A binder to this site on a HIT domain-containing protein from Actinomycetes has to satisfy several kinds of chemistry at once. An exposed strand offers backbone hydrogen bonds, methionine and leucine side chains form a nonpolar patch, and an adjoining loop presents an arginine and an asparagine. Covering the patch displaces water, so polar groups buried along with it need new partners. The binder considered here is a nanobody (VHH). All structures are computed models of the complex, and the binding outcomes are predictions drawn from them, not measurements.

Target sequence: MRTPDCPFCRIVQGDAPAMVLREWPDALAILPRNGVTAGHVLILPKTHVADVATDPSVSATTMLRAAELAAEVGDCNVITSRGPAATQTVPHLHIHLVPRAHGDGMLLPWTRPRTV

Starting nanobody sequence: DVQLVESGGGLVQPGGSLRLSCAASGFTFSLDVMGWFRQAPGKEREFIGAIEPRDGDLYYAVSEKGRFTISRDNSKNTLYLQMNSLRPEDTAVYYCAAVLRRPDTPVSVSSFDYWGQGTLVTVSS

Structure prediction before any mutation:
């Protein structure tokens, strides 16, 4: 079921612009607007589910497609967020594929500076 | 009709920089998304990135670690590609491409309708 107010559903339906890099029967890979680094990609299911926990089988399929793309790039993070505390702003499951490089300055929760 | 003319290519040493330009002319309605592609000898054409005309939203597909920057001067209908820290593997013919339709529909990398003739960039000692 699609929801007409969801920006990702509108992209899936062809009712909103997006730069589509890859399409599968069940998912899209699109470029984010003003992504965090070159090669930053969003992978999202065509089926509307709010987040990674809503329908595990949809999440598994979406992660499969994200893994296929991750195999084509070098070092990267594969990240999805659930809820506003995790900074989710669009309630349609999407997986960030973020290319990484040594010294790129992007922090993860466990890479915060420490005194050793 | 629509013409896209690239310029700024040439021979550059590794570590150098180049700025490519793409001048657009011959259209009767606003150009929409414009983008850059490249094709190295014996390779398939590779999408680099694209820019929307009005709000300047950027799309990058190539993992260049921030070495390339796309910009657009709407008053001159000119698209730019700033390439820094060039490497021999950046050697390719660089193409400008455009879509004339409104951005209210998805644009895949296969949807670009208009192409320039290309400008050669050679990165070599």
């Amino acid at each position: 079921m699609r929801t007409p107010d969801c920006p990702f559903c509108r992209i899936v339906q062809g009712d909103a612009p997006a730069m589509v890099l890859r399409e599968w029967p069940d998912a899209l890979a699109i470029l984010p607007r003003n992504g965090v680094t070159a090669g930053h990609v969003l992978i999202l299911p065509k089926t509307h589910v709010a987040d990674v926990a809503t329908d595990p089988s949809v999440s598994a399929t979406t992660m499969l497609r994200a893994a296929e793309l991750a195999a084509e790039v070098g070092d990267c993070n594969v990240i999805t967020s659930r809820g506003p505390a995790a900074t989710q702003t669009v309630p349609h499951l999407h997986i960030h594929l973020v290319p990484r490089a040594h010294g790129d300055g992007m922090l993860l929760p466990w890479t915060r500076p420490r005194t050793v | 009709d629509v013409q896209l003319v690239e310029s700024g290519g040439g021979l550059v040493q590794p570590g150098g920089s180049l700025r490519l330009s793409c001048a657009a002319s011959g259209f009767t309605f606003s150009l929409d998304v414009m983008g850059w592609f490249r094709q190295a000898p014996g390779k398939e054409r590779e999408f680099i990135g694209a820019i929307e005309p009005r709000d300047g939203d950027l799309y990058y597909a190539v993992s260049e670690k921030g070495r390339f920057t796309i910009s657009r001067d709407n008053s001159k209908n000119t698209l730019y590609l700033q390439m820094n820290s060039l490497r021999p593997e950046d050697t390719a013919v660089y193409y400008c491409a455009a879509v004339l339709r409104r951005p209210d529909t998805p644009v895949s990398v296969s949807s670009f309708d208009y192409w320039g003739q290309g400008t050669l960039v050679t990165v070599s000692s």

Residues are numbered sequentially along each chain, without an antibody numbering scheme. In the starting model, the binder's CDR3 loop pairs with the target strand at Ala18 and Val20, CDR2 meets target Arg33 and Asn34, and framework residue Phe47 covers target Met19, Leu21 and Leu31. Each mutant is made from, and compared with, the best design so far, called the incumbent. All mutations are in the binder.

Val107Ile alters a CDR3 residue that forms backbone hydrogen bonds with target Ala18 and Val20 and rests its side chain on Met19. The mutation is predicted to be deleterious. The mutant cannot be placed reliably on the target, so its contacts are unknown. Isoleucine keeps the β-branching that suits a strand, which suggests that its extra carbon is hard to accommodate where the backbones meet.

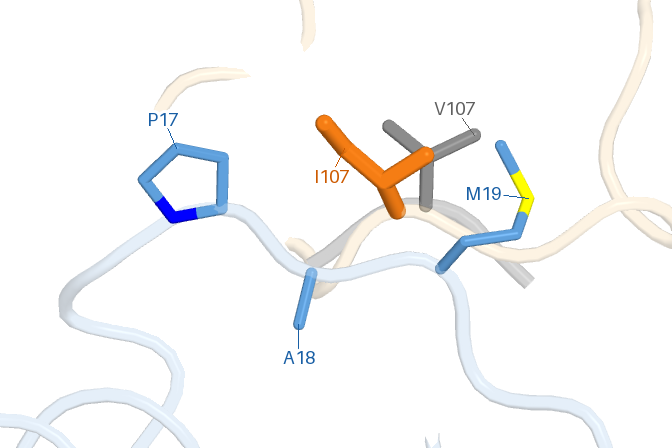
Val107Ile overlaid on the incumbent's pose, with the old side chain in gray, the new one in orange, and target Pro17, Ala18 and Met19 in blue. These views use one predicted model apiece and draw its polar contacts as dashes; the text counts only contacts that most of the models share.

Val109Phe lies further along CDR3, where the valine hydrogen bonds through its backbone to that of target Val20. This mutant ranks worse than the incumbent, and its binding geometry is uncertain. A rigid aromatic ring may need more room than is available when the two strands are paired.

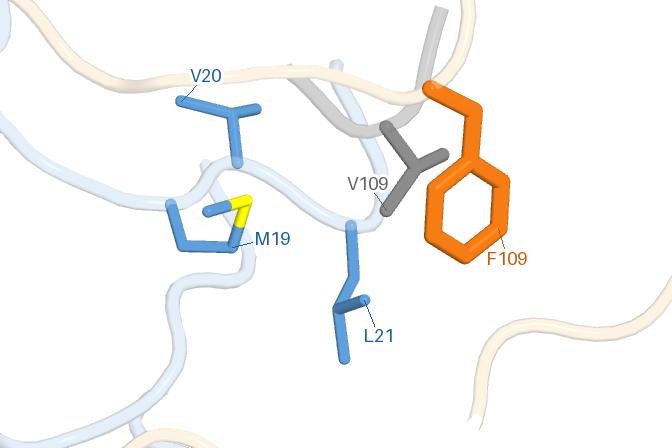
Val109Phe overlaid on the incumbent's pose beside target Met19, Val20 and Leu21.

Asp55Leu replaces a CDR2 aspartate that only grazes target Arg33. It is predicted to impair binding, and no dependable pose emerges. Electrostatic attraction does not require close contact, so the carboxylate may be useful near the arginine in a way that a nonpolar leucine cannot be.

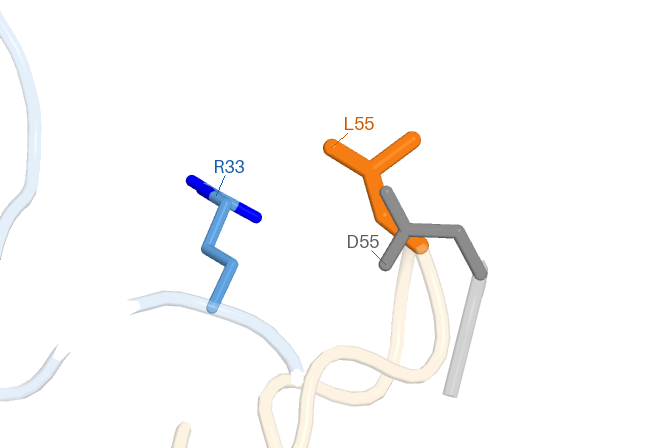
Asp55Leu overlaid on the incumbent's pose near target Arg33.

Asp57Gln changes another CDR2 aspartate, which lies against target Arg33, forms a salt bridge with it and hydrogen bonds to Asn34. The predicted effect is deleterious, with the mutant's placement unresolved. One possibility is that glutamine takes up more space beside the arginine while offering no compensating charge.

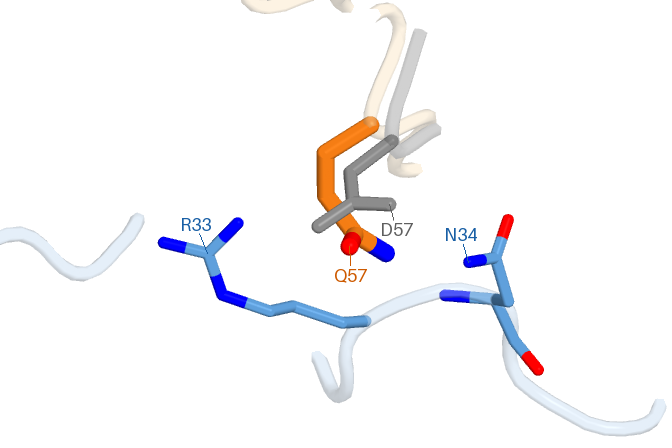
Asp57Gln overlaid on the incumbent's pose with target Arg33 and Asn34.

Ser108Asp falls between the two strand-pairing valines of CDR3, at a serine that leans on target Val20. The mutant ranks worse, leaving the starting design as the incumbent. Its contacts cannot be assigned with confidence, but a carboxylate pressed against valine would probably lose water without finding a polar partner.

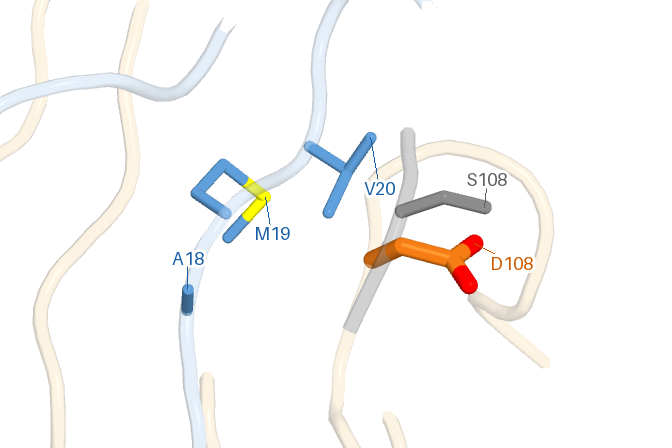
Ser108Asp overlaid on the incumbent's pose along target Ala18, Met19 and Val20.

Thr105Arg affects a CDR3 threonine in light contact with target Gly14, Ala16, Pro17 and Ala18. It is predicted to improve binding greatly, and the mutant becomes the incumbent. Arginine brushes the same residues, while new packing appears elsewhere, between binder Val62 and target Pro99 and between binder Val109 and target Met19. The local contacts do not explain so large a gain. A positive charge may suit the loop that carries target Asp15, although no salt bridge is seen.

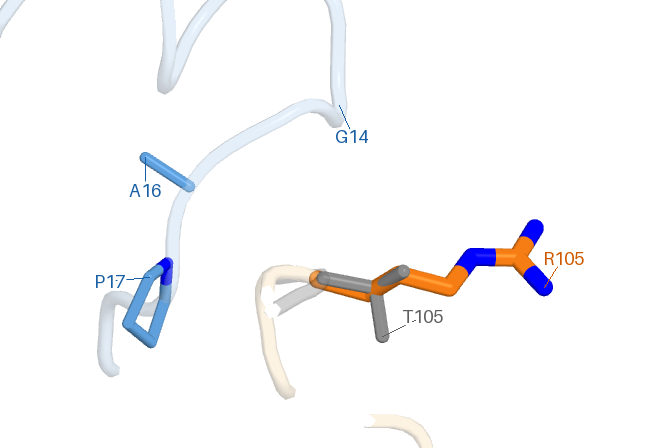
Thr105Arg beside target Gly14, Ala16 and Pro17.

Pro106Ser, made with Arg105 in place, removes a CDR3 proline that sits against target Gly14. The mutation is predicted to be deleterious. Serine forms a backbone hydrogen bond with target Ala16 and contacts Ala18, but these interactions apparently do not repay the loss. The proline ring restricts backbone rotation and may hold CDR3 in a shape ready for pairing.

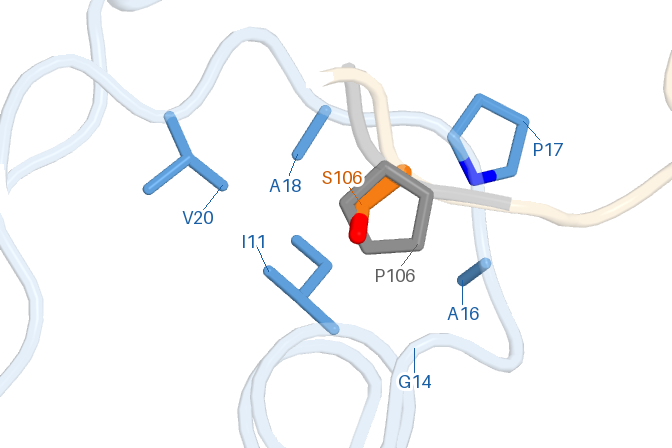
Pro106Ser among target Ile11, Gly14, Ala16, Pro17, Ala18 and Val20.

Ser111Lys concerns a CDR3 serine with no persistent contact to the target. The mutant ranks better and takes over as the incumbent, carrying both Arg105 and Lys111. The lysine has no stable partner on the target either, so direct contacts cannot account for the result. An effect on loop conformation or longer-range electrostatics is possible.

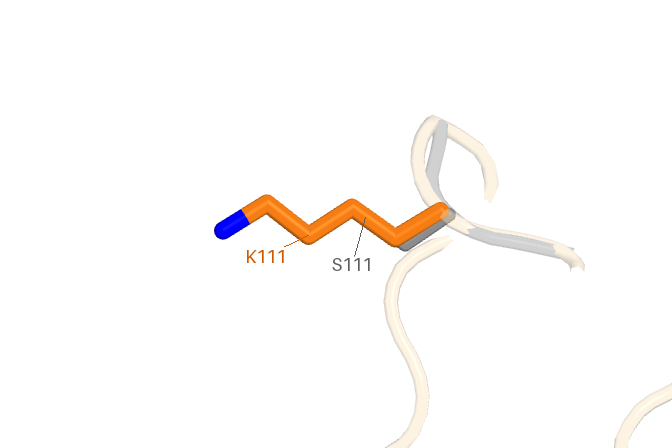
Ser111Lys, with no target residue near enough to be drawn.

Ala50Lys lengthens a CDR2 side chain that just reaches target Met19. A large impairment of binding is predicted, and the model gives no trustworthy arrangement of the complex. The alanine lies close to the nonpolar patch, where lysine would probably both crowd its neighbors and bury an unpaired charge.

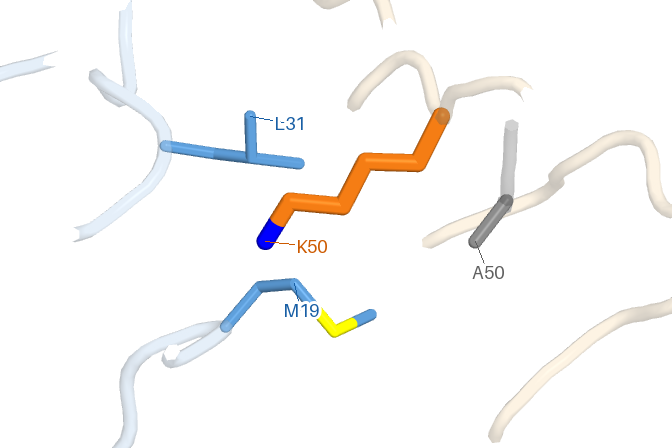
Ala50Lys near target Met19 and Leu31.

Asp57Gly removes the CDR2 side chain that lies against target Arg33, forms a salt bridge with it and hydrogen bonds to Asn34. The mutation is predicted to be beneficial and joins Arg105 and Lys111 in the incumbent. Glycine makes only faint contact with those residues, but target Arg33 gains a salt bridge to binder Asp55 and recovers the one to binder Glu52 seen in the starting model. Since glutamine here ranks worse than aspartate, loss of charge alone is an unlikely cause. Glycine's small size and backbone freedom may let the neighboring acids close around the arginine.

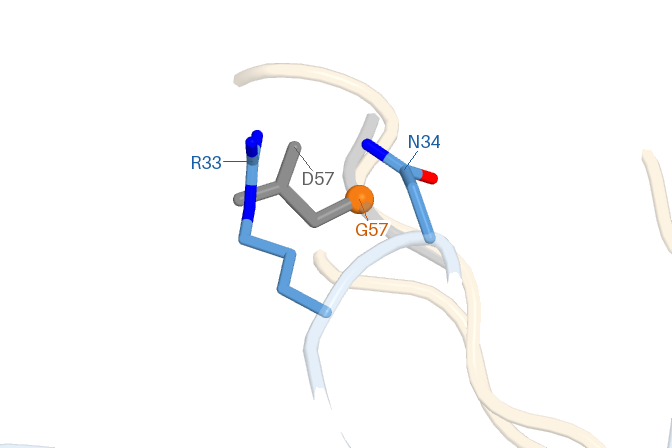
Asp57Gly beside target Arg33 and Asn34.

Arg105Lys exchanges one basic residue for another where CDR3 skims target Gly14, Ala16, Pro17 and Ala18. The exchange is predicted to be neutral, and the incumbent keeps its arginine. Lysine donates a hydrogen bond to the backbone of target Gly14. The similar ranking suggests that a long, positively charged side chain matters more here than the guanidinium group itself.

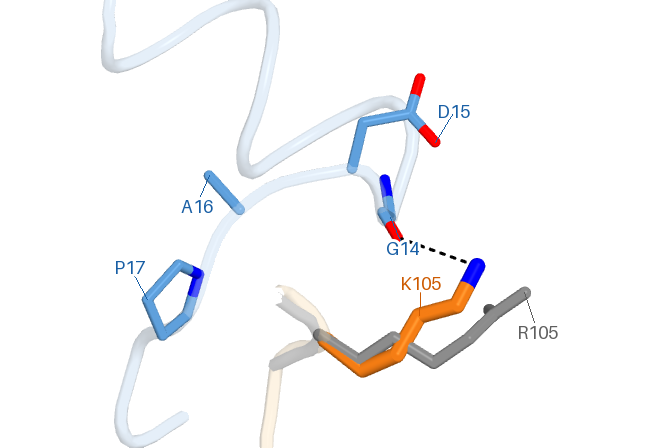
Arg105Lys along target Gly14, Asp15, Ala16 and Pro17.

Tyr59Glu replaces the CDR2 ring that spans target Met19, Leu31, Pro32 and Arg33. The mutant ranks far worse and has no well-defined pose. Although glutamate could in principle pair with the arginine, it cannot reproduce the broad face of tyrosine, and it would likely place a charge against the methionine and leucine.

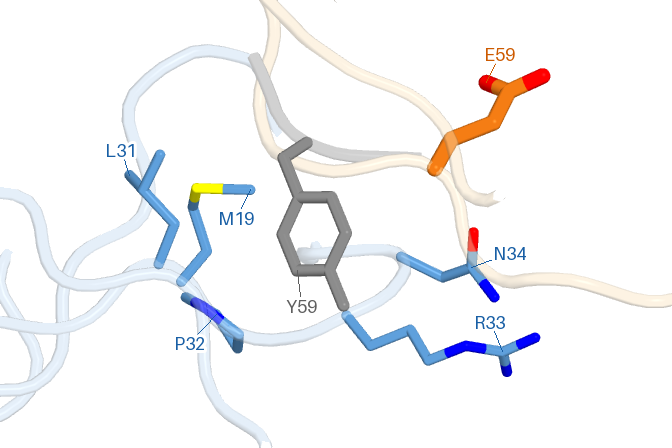
Tyr59Glu overlaid on the incumbent's pose with target Met19, Leu31, Pro32, Arg33 and Asn34.

Glu52Arg reverses the charge of a CDR2 residue that forms a salt bridge with target Arg33. It is predicted to be strongly deleterious. The new arginine lies against target Leu31 and hydrogen bonds to the backbone of Pro32, but the salt bridge is gone, as is a backbone hydrogen bond between binder Asp104 and target Ala16. Replacing attraction with repulsion plausibly shifts the binder enough to disturb CDR3 as well.

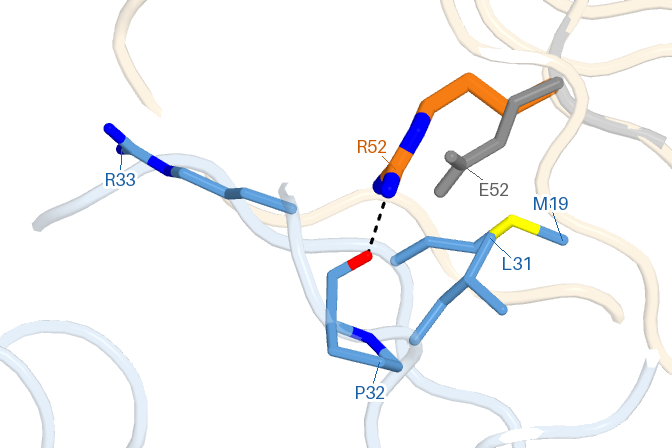
Glu52Arg near target Met19, Leu31, Pro32 and Arg33, with the incumbent overlaid on the mutant's pose.

Asp104Asn converts an acid to its amide at the CDR3 position whose backbone bonds to that of target Ala16. The mutant ranks about the same and is not carried forward. Asparagine preserves the hydrogen bond, as expected for an interaction between main-chain atoms, and the side-chain charge appears to contribute little.

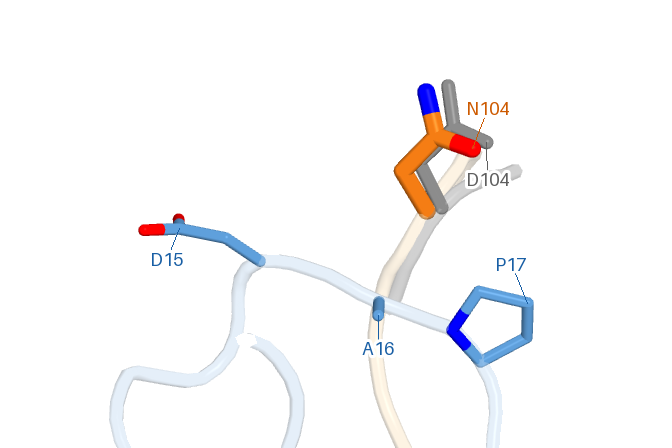
Asp104Asn beside target Asp15, Ala16 and Pro17.

Arg105Leu puts a branched hydrocarbon in place of the arginine that lightly touches target Gly14, Ala16, Pro17 and Ala18. The mutation is predicted to impair binding severely. Leucine keeps marginal contact with all of these but Ala18, and the backbone bond from binder Asp104 to target Ala16 disappears. This target loop probably offers a polar, water-exposed setting that suits arginine or lysine and gives leucine little to bury against.

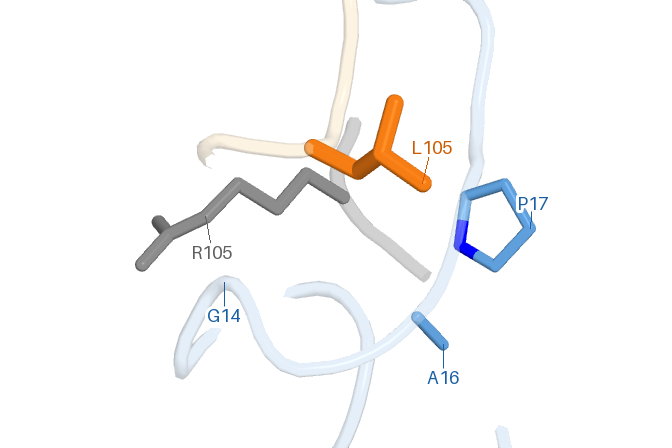
Arg105Leu next to target Gly14, Ala16 and Pro17.

Val109Trp enlarges a CDR3 valine that, in the incumbent, nestles against target Met19 and Leu21 while pairing with the backbone of Val20. The mutant ranks worse. Tryptophan lies over target Pro17, Ala18 and Met19, its backbone now bonds to Ala18, and binder Asp104 loses its bond to target Ala16. CDR3 appears to slip along the strand to accommodate the ring, which, together with the phenylalanine result, points to a size limit.

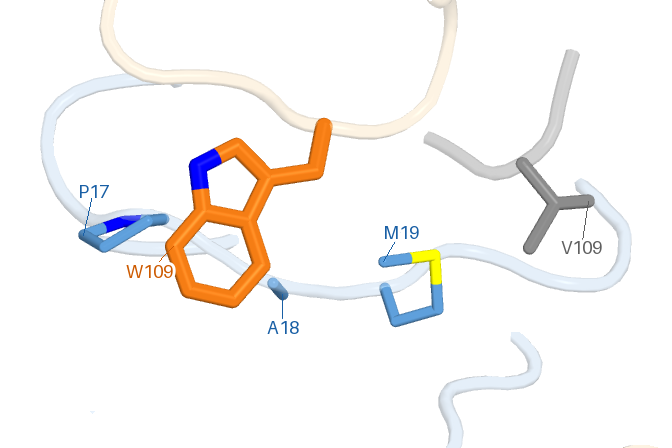
Val109Trp against target Pro17, Ala18 and Met19, with the incumbent overlaid on the mutant's pose.

Arg105Trp introduces an indole ring where the arginine passes loosely over target Gly14, Ala16, Pro17 and Ala18. The predicted effect is strongly deleterious. Tryptophan settles onto target Ala16 and Pro17, and binder Pro106 gains contact with target Ala18 and Val20, yet binder Asp104 again loses its backbone bond to target Ala16. As with leucine, a nonpolar side chain seems a poor substitute for positive charge, even when it adds packing.

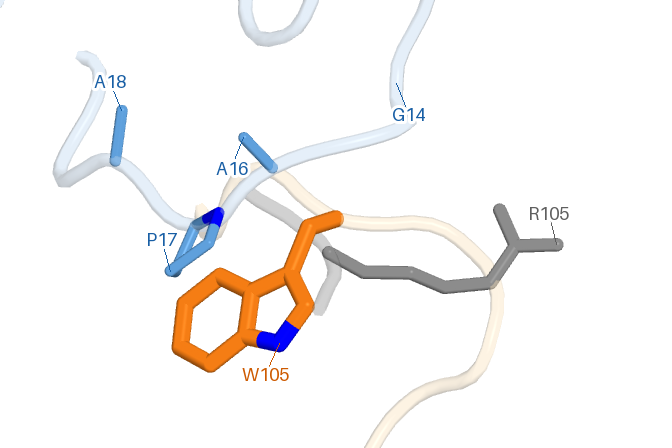
Arg105Trp beside target Gly14, Ala16, Pro17 and Ala18.

Tyr59Trp substitutes a larger aromatic residue for the CDR2 tyrosine that covers target Met19, Leu31, Pro32 and Arg33. This mutant ranks far worse, and its position on the target cannot be established. Taken with the glutamate result, this suggests that the site depends on the size and shape of the tyrosine ring, and that aromatic character alone is insufficient.

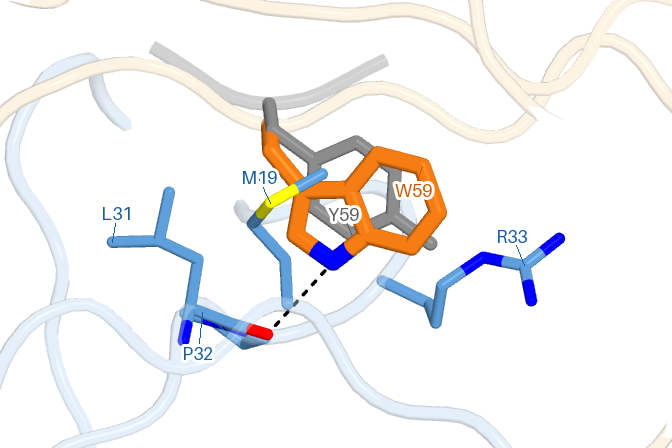
Tyr59Trp overlaid on the incumbent's pose with target Met19, Leu31, Pro32 and Arg33.

The best design overall carries Asp57Gly, Thr105Arg and Ser111Lys. It ranks far better than the starting design, and its interface is predicted with moderate confidence.

Final nanobody sequence: DVQLVESGGGLVQPGGSLRLSCAASGFTFSLDVMGWFRQAPGKEREFIGAIEPRDGGLYYAVSEKGRFTISRDNSKNTLYLQMNSLRPEDTAVYYCAAVLRRPDRPVSVSKFDYWGQGTLVTVSS

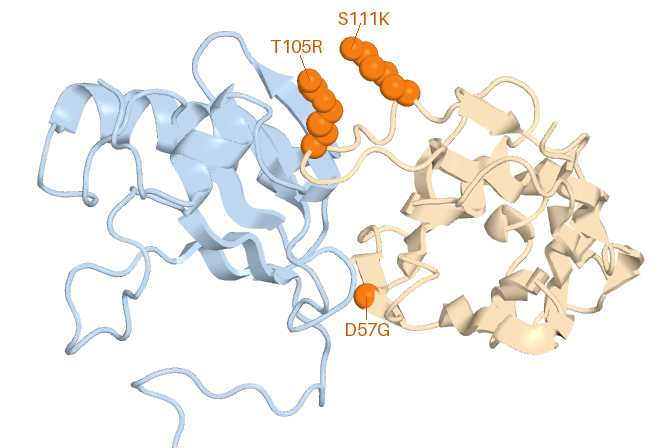
The whole final complex, with the target in pale blue, the binder in pale orange and the side chains that differ from the start as orange spheres.

Against this target, the predictions favor a CDR3 that pairs with the target backbone at Ala16, Ala18 and Val20 through binder positions 104, 107 and 109. Compact valines are preferred at 107 and 109, with proline at 106 and serine over aspartate at 108, whereas 104 accepts aspartate or asparagine. Position 105 does best with a long basic side chain, either arginine or lysine. Lysine is also favored at 111, for reasons the contacts do not reveal.

The target's nonpolar patch of Met19, Leu21 and Leu31 is covered in the final model by binder Tyr59, Phe47, Val33 and the CDR3 valines at 107 and 109. Target Arg33 is best met by acids at binder positions 52 and 55, with glycine at 57. At the margin, binder Leu58 hydrogen bonds to target Asn34, binder Tyr60 contacts target Ala38 and Gly39, and binder Val62 reaches target Gly39, Val73 and Pro99, although these binder positions, like 33 and 47, are untested by mutation. The predictions disfavor added bulk at binder positions 59, 107 and 109, charged side chains facing the nonpolar patch at 50 and 59, a positive charge at 52, and hydrophobic residues at 55 and 105.